Scientist: What surface does this minibinder cover on its target, a helix-turn-helix protein from the Terrabacteria group?

The target is: MNFTNFSEIIKQKRIAKGLLQKEMALKVPIQKARYNRIENGLLEPTFIELQAICRILEIDLTEVLELKKPIREDIFFD

The 68-residue starting design is: SEEFERRFAEKMLSLAREVLRRLRARGASSEAARRLRRLLHEHAPYQFGDTERGREVTEQIDAAFEAQ

Backbone model:
């Protein structure tokens, strides 16, 4: 069974707050392409980036660390 | 740029200690603490490289986890 991971949570919270990805990127701050990869689960944020994203979106970082799924899912190639 | 890196390291360590304190205060799982430790260890080499500052930051991270 799959659970909501960090990337799904930040996407849902961002949309709920009416923020664009480019606005998130400016607020962190990081490059827009990097934010997009983080939100899509393709790139793990650094600790500082993770803390900033959680603060902007009002997410409890300690709850993120408790998630069943890790912050990043490994990409599987056959 | 040396002053920026020092302030950045101090900020990262201060935030890391606060997050660890909150994890422990709520009785968080050992896995949550391990994930935090991994993120910090991966961030330190990425930000500071294989330098004396990078090693010192890594040691301070380890010391914080070992103190509890």
């Amino acid at each position: 069974m799959n659970f909501t991971n960090f990337s799904e949570i930040i996407k849902q919270k961002r949309i709920a707050k009416g923020l664009l990805q480019k606005e998130m990127a400016l607020k962190v701050p990081i490059q827009k392409a990097r934010y997009n990869r983080i939100e899509n689960g393709l790139l793990e944020p650094t600790f500082i980036e993770l803390q900033a994203i959680c603060r902007i979106l009002e997410i409890d970082l300690t709850e993120v660390l408790e998630l069943k799924k890790p912050i990043r899912e490994d990409i599987f190639f056959d | 740029s040396e002053e920026f890196e020092r302030r950045f390291a101090e900020k990262m360590l201060s935030l890391a200690r606060e997050v660890l304190r909150r994890l422990r205060a709520r009785g968080a799982s050992s896995e949550a603490a391990r994930r935090l430790r991994r993120l910090l260890h991966e961030h330190a080499p990425y930000q500071f490289g294989d330098t004396e500052r990078g090693r010192e930051v890594t040691e301070q991270i380890d010391a914080a986890f070992e103190a509890q």

Colleague: Two binder helices cover a hydrophobic patch formed by target Phe47, Ile48, Leu61 and Leu65, bordered by acidic Glu44, Asp60 and Glu66. All structures and outcomes here are computed predictions, untested by experiment.

Scientist: Binder Ala32 rests against target Leu65 and Glu66. What does A32F do?

Colleague: It ranks far worse than the start, and the binder has no reliable placement. There is probably no room for a ring here.

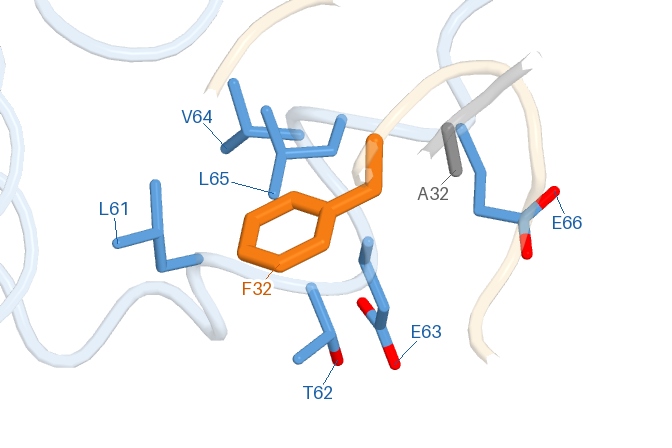
A32F overlaid on the earlier pose near target Leu65 and Glu66, with the old side chain gray, the new orange and target residues blue. The close-ups each come from a single predicted structure, whose polar contacts are dashed; only those that persist from model to model count as bonds in the text.

Scientist: And H43N+T51S? Binder His43 lies against target Thr46 and Ile48, while Thr51, in a binder loop, has no steady partner.

Colleague: This ranks better and becomes the best design so far. Asn43 touches target Phe47 and hydrogen-bonds to the backbone of Phe47 and Ile48. Its compact amide may suit that backbone, though T51S could also contribute.

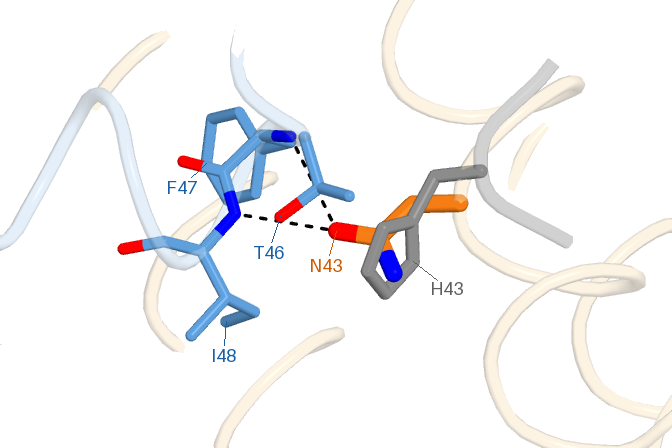
H43N beside target Thr46, Phe47 and Ile48.

Scientist: Pro45, in the binder's second helix, makes no lasting target contact. How does adding P45Y fare?

Colleague: The calculation favors it, so it is kept. Tyr45 has no steady partner either, but binder Asn43 gains contact with target Thr46, and binder Ala16 loses its packing against Phe47. Removing proline may help the helix settle.

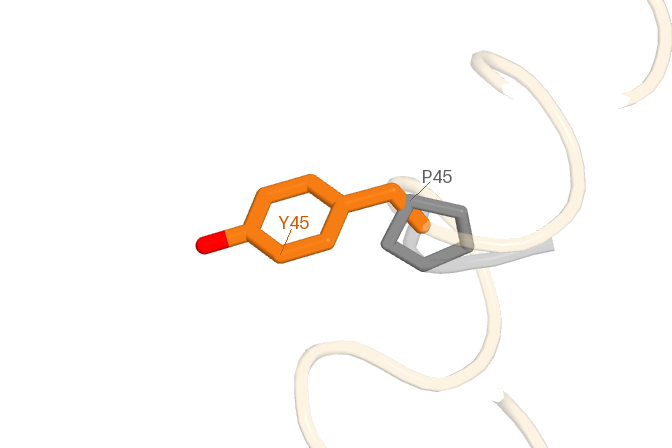
P45Y, with no target residue close enough to draw.

Scientist: Binder Glu42 sits near another negative charge, target Glu44. What about E42W?

Colleague: It ranks far worse. Trp42 only grazes target Pro45 and Thr46, although binder Ala16 regains Phe47. The large ring may find too little surface to bury against.

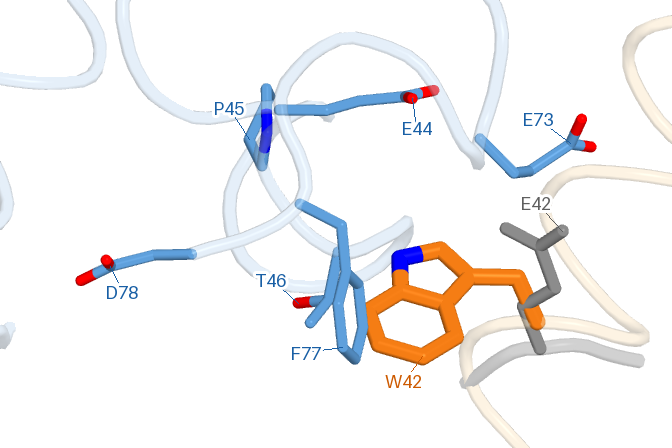
E42W near target Glu44, Pro45 and Thr46.

Scientist: A32K+R38D changes the alanine beside target Leu65 and Glu66, and the arginine salt-bridged to target Glu44. What happens?

Colleague: The pair is strongly disfavored, and no convincing complex emerges. Lysine may crowd the alanine's site, and aspartate may repel Glu44.

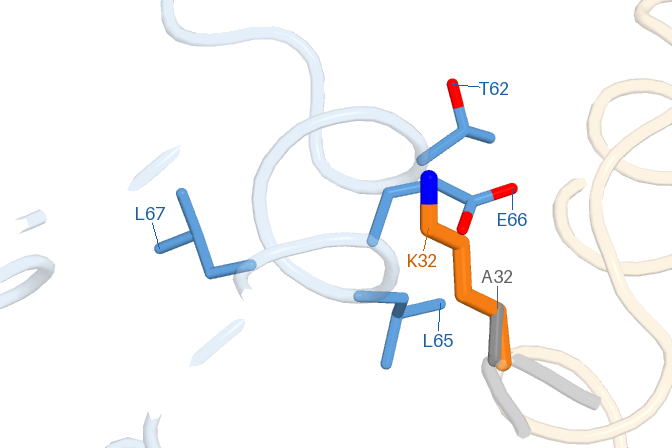
A32K overlaid on the earlier pose near target Leu65 and Glu66.

Scientist: Consider L15E+S29D+R38L. Binder Leu15 touches target Phe47 and Gln51, Ser29 hydrogen-bonds to Glu66, and Arg38 pairs with Glu44.

Colleague: That variant ranks far worse. Glu15 keeps Phe47, hydrogen-bonds to Gln51 and pairs with target Arg55, but Asp29 and Leu38 have no steady partners. Those losses, or a charge beside Phe47, may outweigh the new bonds.

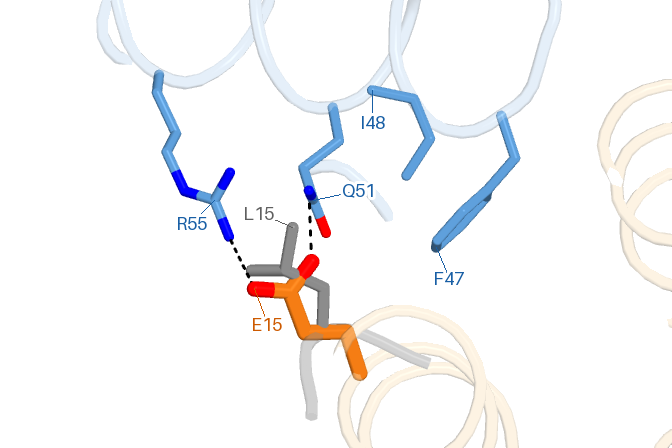
L15E with target Phe47, Gln51 and Arg55.

Scientist: Binder Arg35 hydrogen-bonds to the backbone of target Leu65 and Leu67. What follows from R35E?

Colleague: The ranking is essentially unchanged, and the substitution is not kept. Glu35 touches Leu65 and forms a salt bridge with target Lys69, perhaps an even trade.

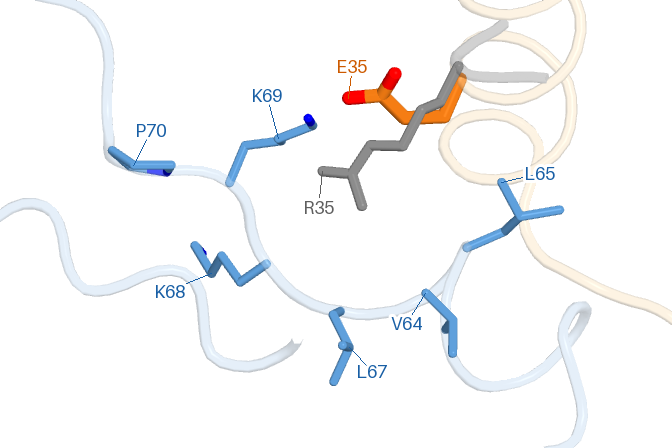
R35E with target Leu65, Leu67 and Lys69.

Scientist: And L40E+Y46F? Binder Leu40 contacts target Phe47, and binder Tyr46 contacts target Thr46.

Colleague: The calculation strongly disfavors it and cannot place the binder with confidence. Burying a carboxylate against Phe47 is a plausible cause, though losing the tyrosine hydroxyl may matter too.

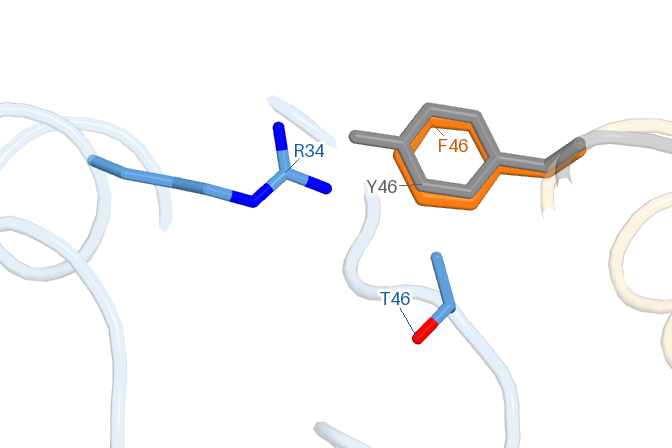
Y46F overlaid on the earlier pose near target Arg34 and Thr46.

Scientist: Binder Leu39 leans on target Glu44. How does L39K compare?

Colleague: It ranks far worse, with no dependable pose. Although lysine could complement Glu44, this position may need leucine's nonpolar shape more than a charge.

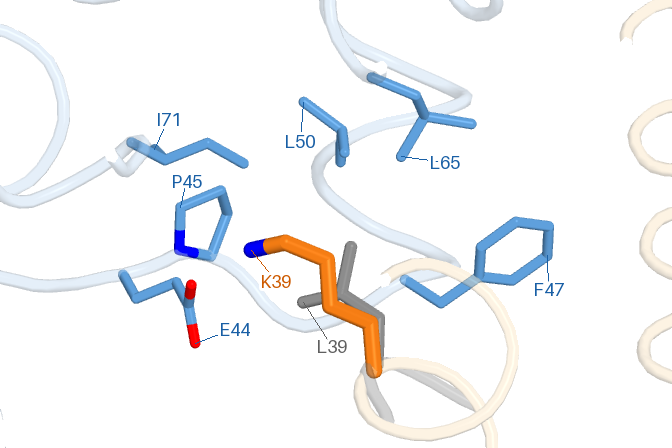
L39K overlaid on the earlier pose near target Glu44 and Phe47.

Scientist: What of R22K+A32R? Binder Arg22 pairs with target Asp60 and touches Thr62, while Ala32 meets Leu65 and Glu66.

Colleague: It is heavily disfavored, and the docking is uncertain. That fits a shortage of space at position 32, though the shorter Lys22 might also reach Asp60 less well.

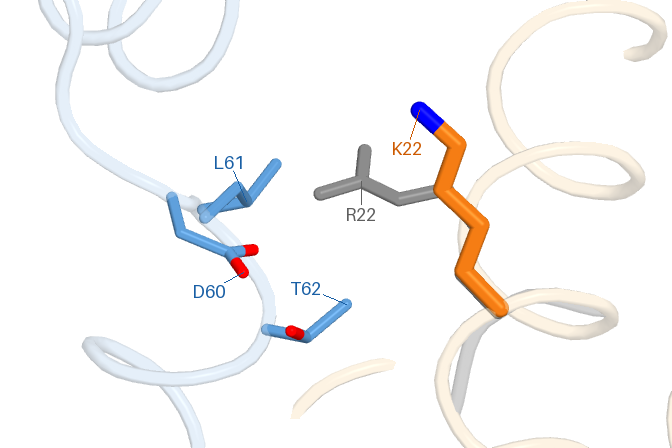
R22K overlaid on the earlier pose near target Asp60 and Thr62.

Scientist: Take V19F+R26T, in the first helix. Binder Val19 touches target Phe47 and Leu61, and Arg26 bonds to Asp60 and Thr62.

Colleague: This ranks far worse. Phe19 adds target Gln51, but Thr26 holds neither of arginine's partners. Binder Met12 loses Phe47, and Leu39 switches from Glu44 to Phe47. Both the lost polar bonds and the rearranged packing could be costly.

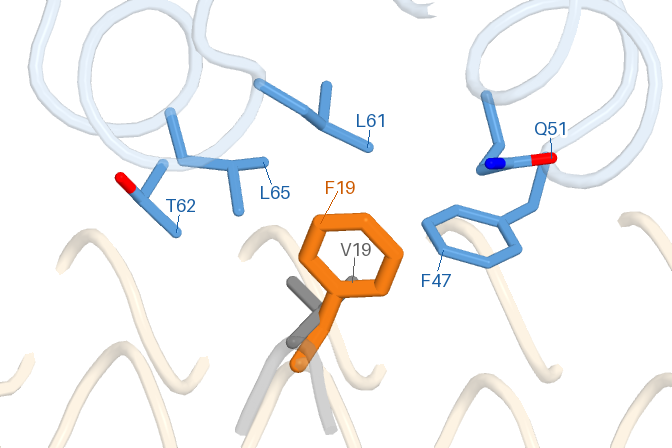
V19F among target Phe47, Gln51 and Leu61.

Scientist: E42R reverses the binder's negative charge next to target Glu44. What is the result?

Colleague: It ranks far worse. Arg42 forms a salt bridge with Glu44, but binder Arg38 loses its own. The two arginines seem to compete for one partner.

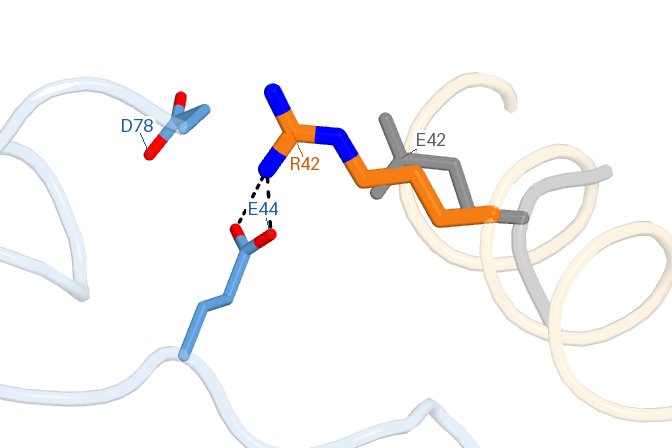
E42R with target Glu44 and Asp78.

Scientist: And R26F+L36K+E42A? Binder Arg26 bonds to target Asp60 and Thr62, Leu36 covers Phe47 and Leu65, and Glu42 neighbors Glu44.

Colleague: The combination is strongly disfavored and yields no trustworthy arrangement. Lysine on the hydrophobic patch is a likely problem, but the three effects cannot be separated.

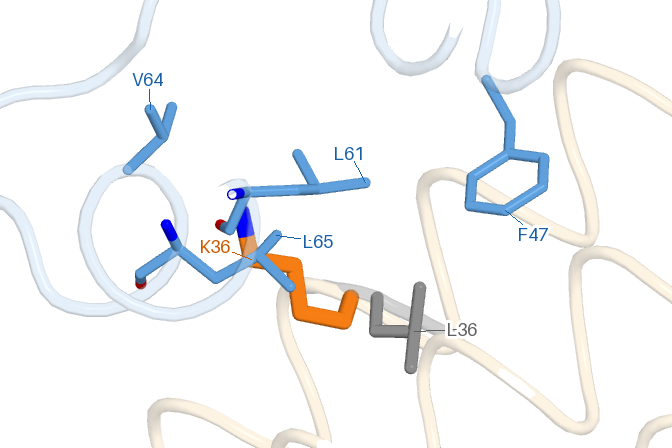
L36K overlaid on the earlier pose near target Phe47 and Leu65.

Scientist: V19F+L36I alters two binder residues on target Phe47, which also touch Leu61 and Leu65 respectively. How does it rank?

Colleague: Far worse, with the binder's position unresolved. Both replacements are hydrophobic, which suggests that size and branching matter too.

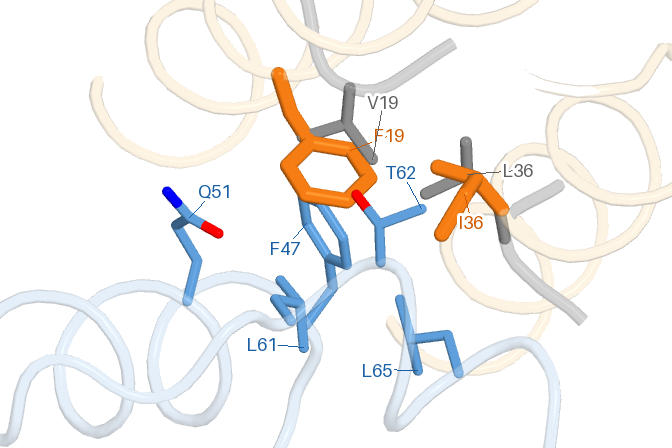
V19F+L36I with target Phe47, Leu61 and Leu65.

Scientist: What about L15M+R22E+A28V? Binder Leu15 meets target Phe47 and Gln51, Arg22 pairs with Asp60, and loop residue Ala28 brushes Glu66.

Colleague: The calculation strongly disfavors it. Met15 adds target Ile48 and Val28 rests on Glu66, but Glu22 now faces Asp60, and binder Met12 loses Phe47. Turning a salt bridge into repulsion probably contributes.

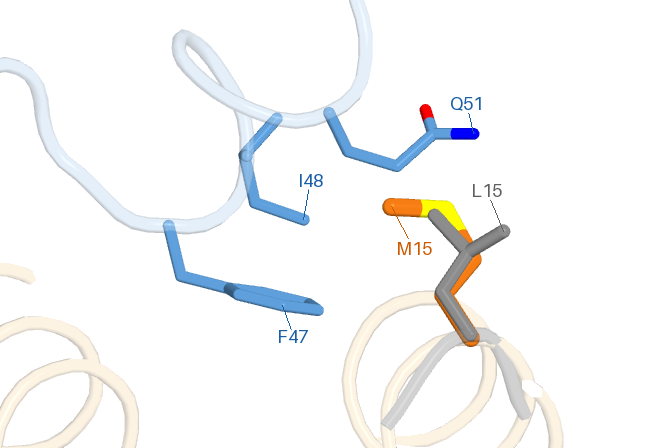
L15M with target Phe47, Ile48 and Gln51.

Scientist: And A16G+R26K+R35T? Binder Ala16 skims target Phe47, Arg26 bonds to Asp60 and Thr62, and Arg35 to the Leu65 and Leu67 backbone.

Colleague: This variant ranks better, and all three substitutions carry forward. Gly16 still skims Phe47, Lys26 keeps Thr62 but pairs with target Glu63, and Thr35 lies against Leu65. Binder Ala28 also settles onto Glu66. Shorter side chains may allow a closer fit, though none can be credited alone.

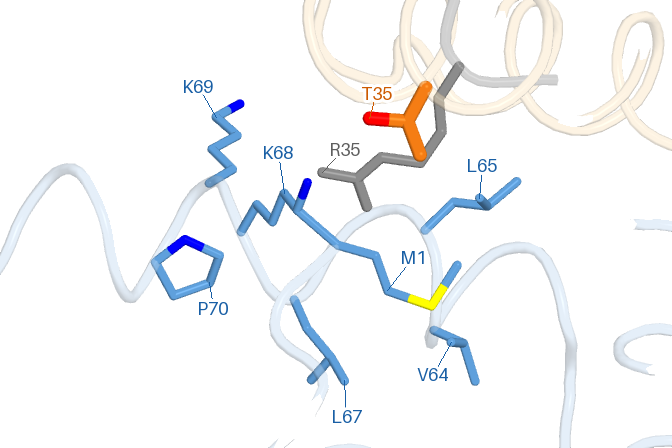
R35T near target Leu65, Leu67 and Lys69.

Scientist: Binder Leu39 still touches target Glu44. What does L39Y do?

Colleague: It ranks far worse than the best design so far. Tyr39 adds target Phe47 and Leu50 and a hydrogen bond to the target's Pro45 backbone. However, binder Arg38 loses Glu44, Asn43 loses its Ile48 bond, and Ala28 leaves Glu66. The ring apparently disturbs a fit that leucine allows.

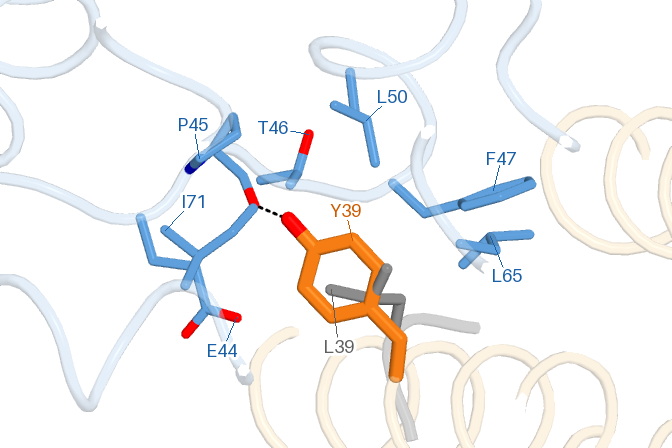
L39Y among target Glu44, Pro45, Phe47 and Leu50.

Scientist: How about K11P+A28V? Binder Lys11 just reaches target Ile48, and Ala28 rests on Glu66.

Colleague: It is heavily disfavored. Both positions keep those contacts, but binder Phe8 loses Ile48. Proline may distort the first helix, though valine, present in two disfavored variants, could share the blame.

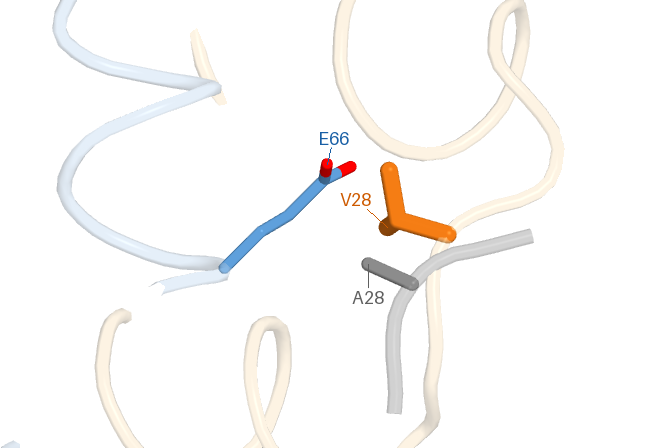
A28V beside target Glu66.

Scientist: K26R+N43H restores two starting residues. Binder Lys26 bonds to target Thr62 and Glu63, and Asn43 to the Phe47 and Ile48 backbone. What happens?

Colleague: The pair ranks far worse. Arg26 returns to Asp60, His43 keeps both backbone bonds, and binder Ala28 loses Glu66. These modest contact changes do not explain so large a drop.

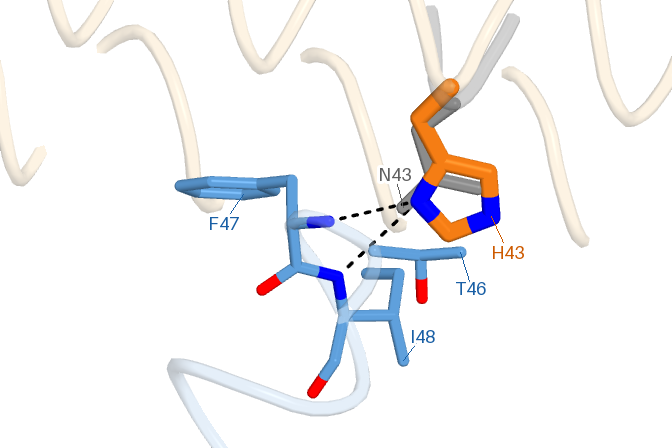
N43H beside target Thr46, Phe47 and Ile48.

Scientist: Which design is best overall?

Colleague: The one carrying A16G+R26K+R35T+H43N+P45Y+T51S, which ranks far better than the start and has a confidently predicted interface.

Its sequence is: SEEFERRFAEKMLSLGREVLRRLRAKGASSEAARTLRRLLHENAYYQFGDSERGREVTEQIDAAFEAQ

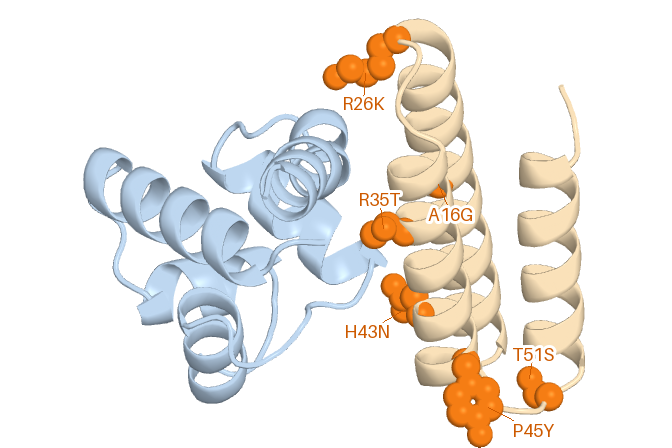
The final complex, with the target pale blue, the binder pale orange and side chains that differ from the start as orange spheres.

Scientist: So what does this target want from a binder?

Colleague: The predictions favor a closely fitted nonpolar center: binder Leu15, Val19, Leu36 and Leu40 around target Phe47, Phe8 and Met12 on Ile48, and Leu23 and a small Ala32 against Leu65. At the acidic rim they favor positive partners, with binder Arg22 for Asp60, Lys26 for Glu63 and Arg38 for Glu44, which Leu39 also touches. Binder Asn43 against the target backbone and Thr35 on Leu65 belong to favored combinations, while tyrosine in place of binder Pro45 is favored on its own.

They disfavor variants with bulk at binder positions 19, 32 or 39, charges in the hydrophobic center, or tryptophan or arginine at 42. They also tend to disfavor new contacts that come at the cost of an existing salt bridge.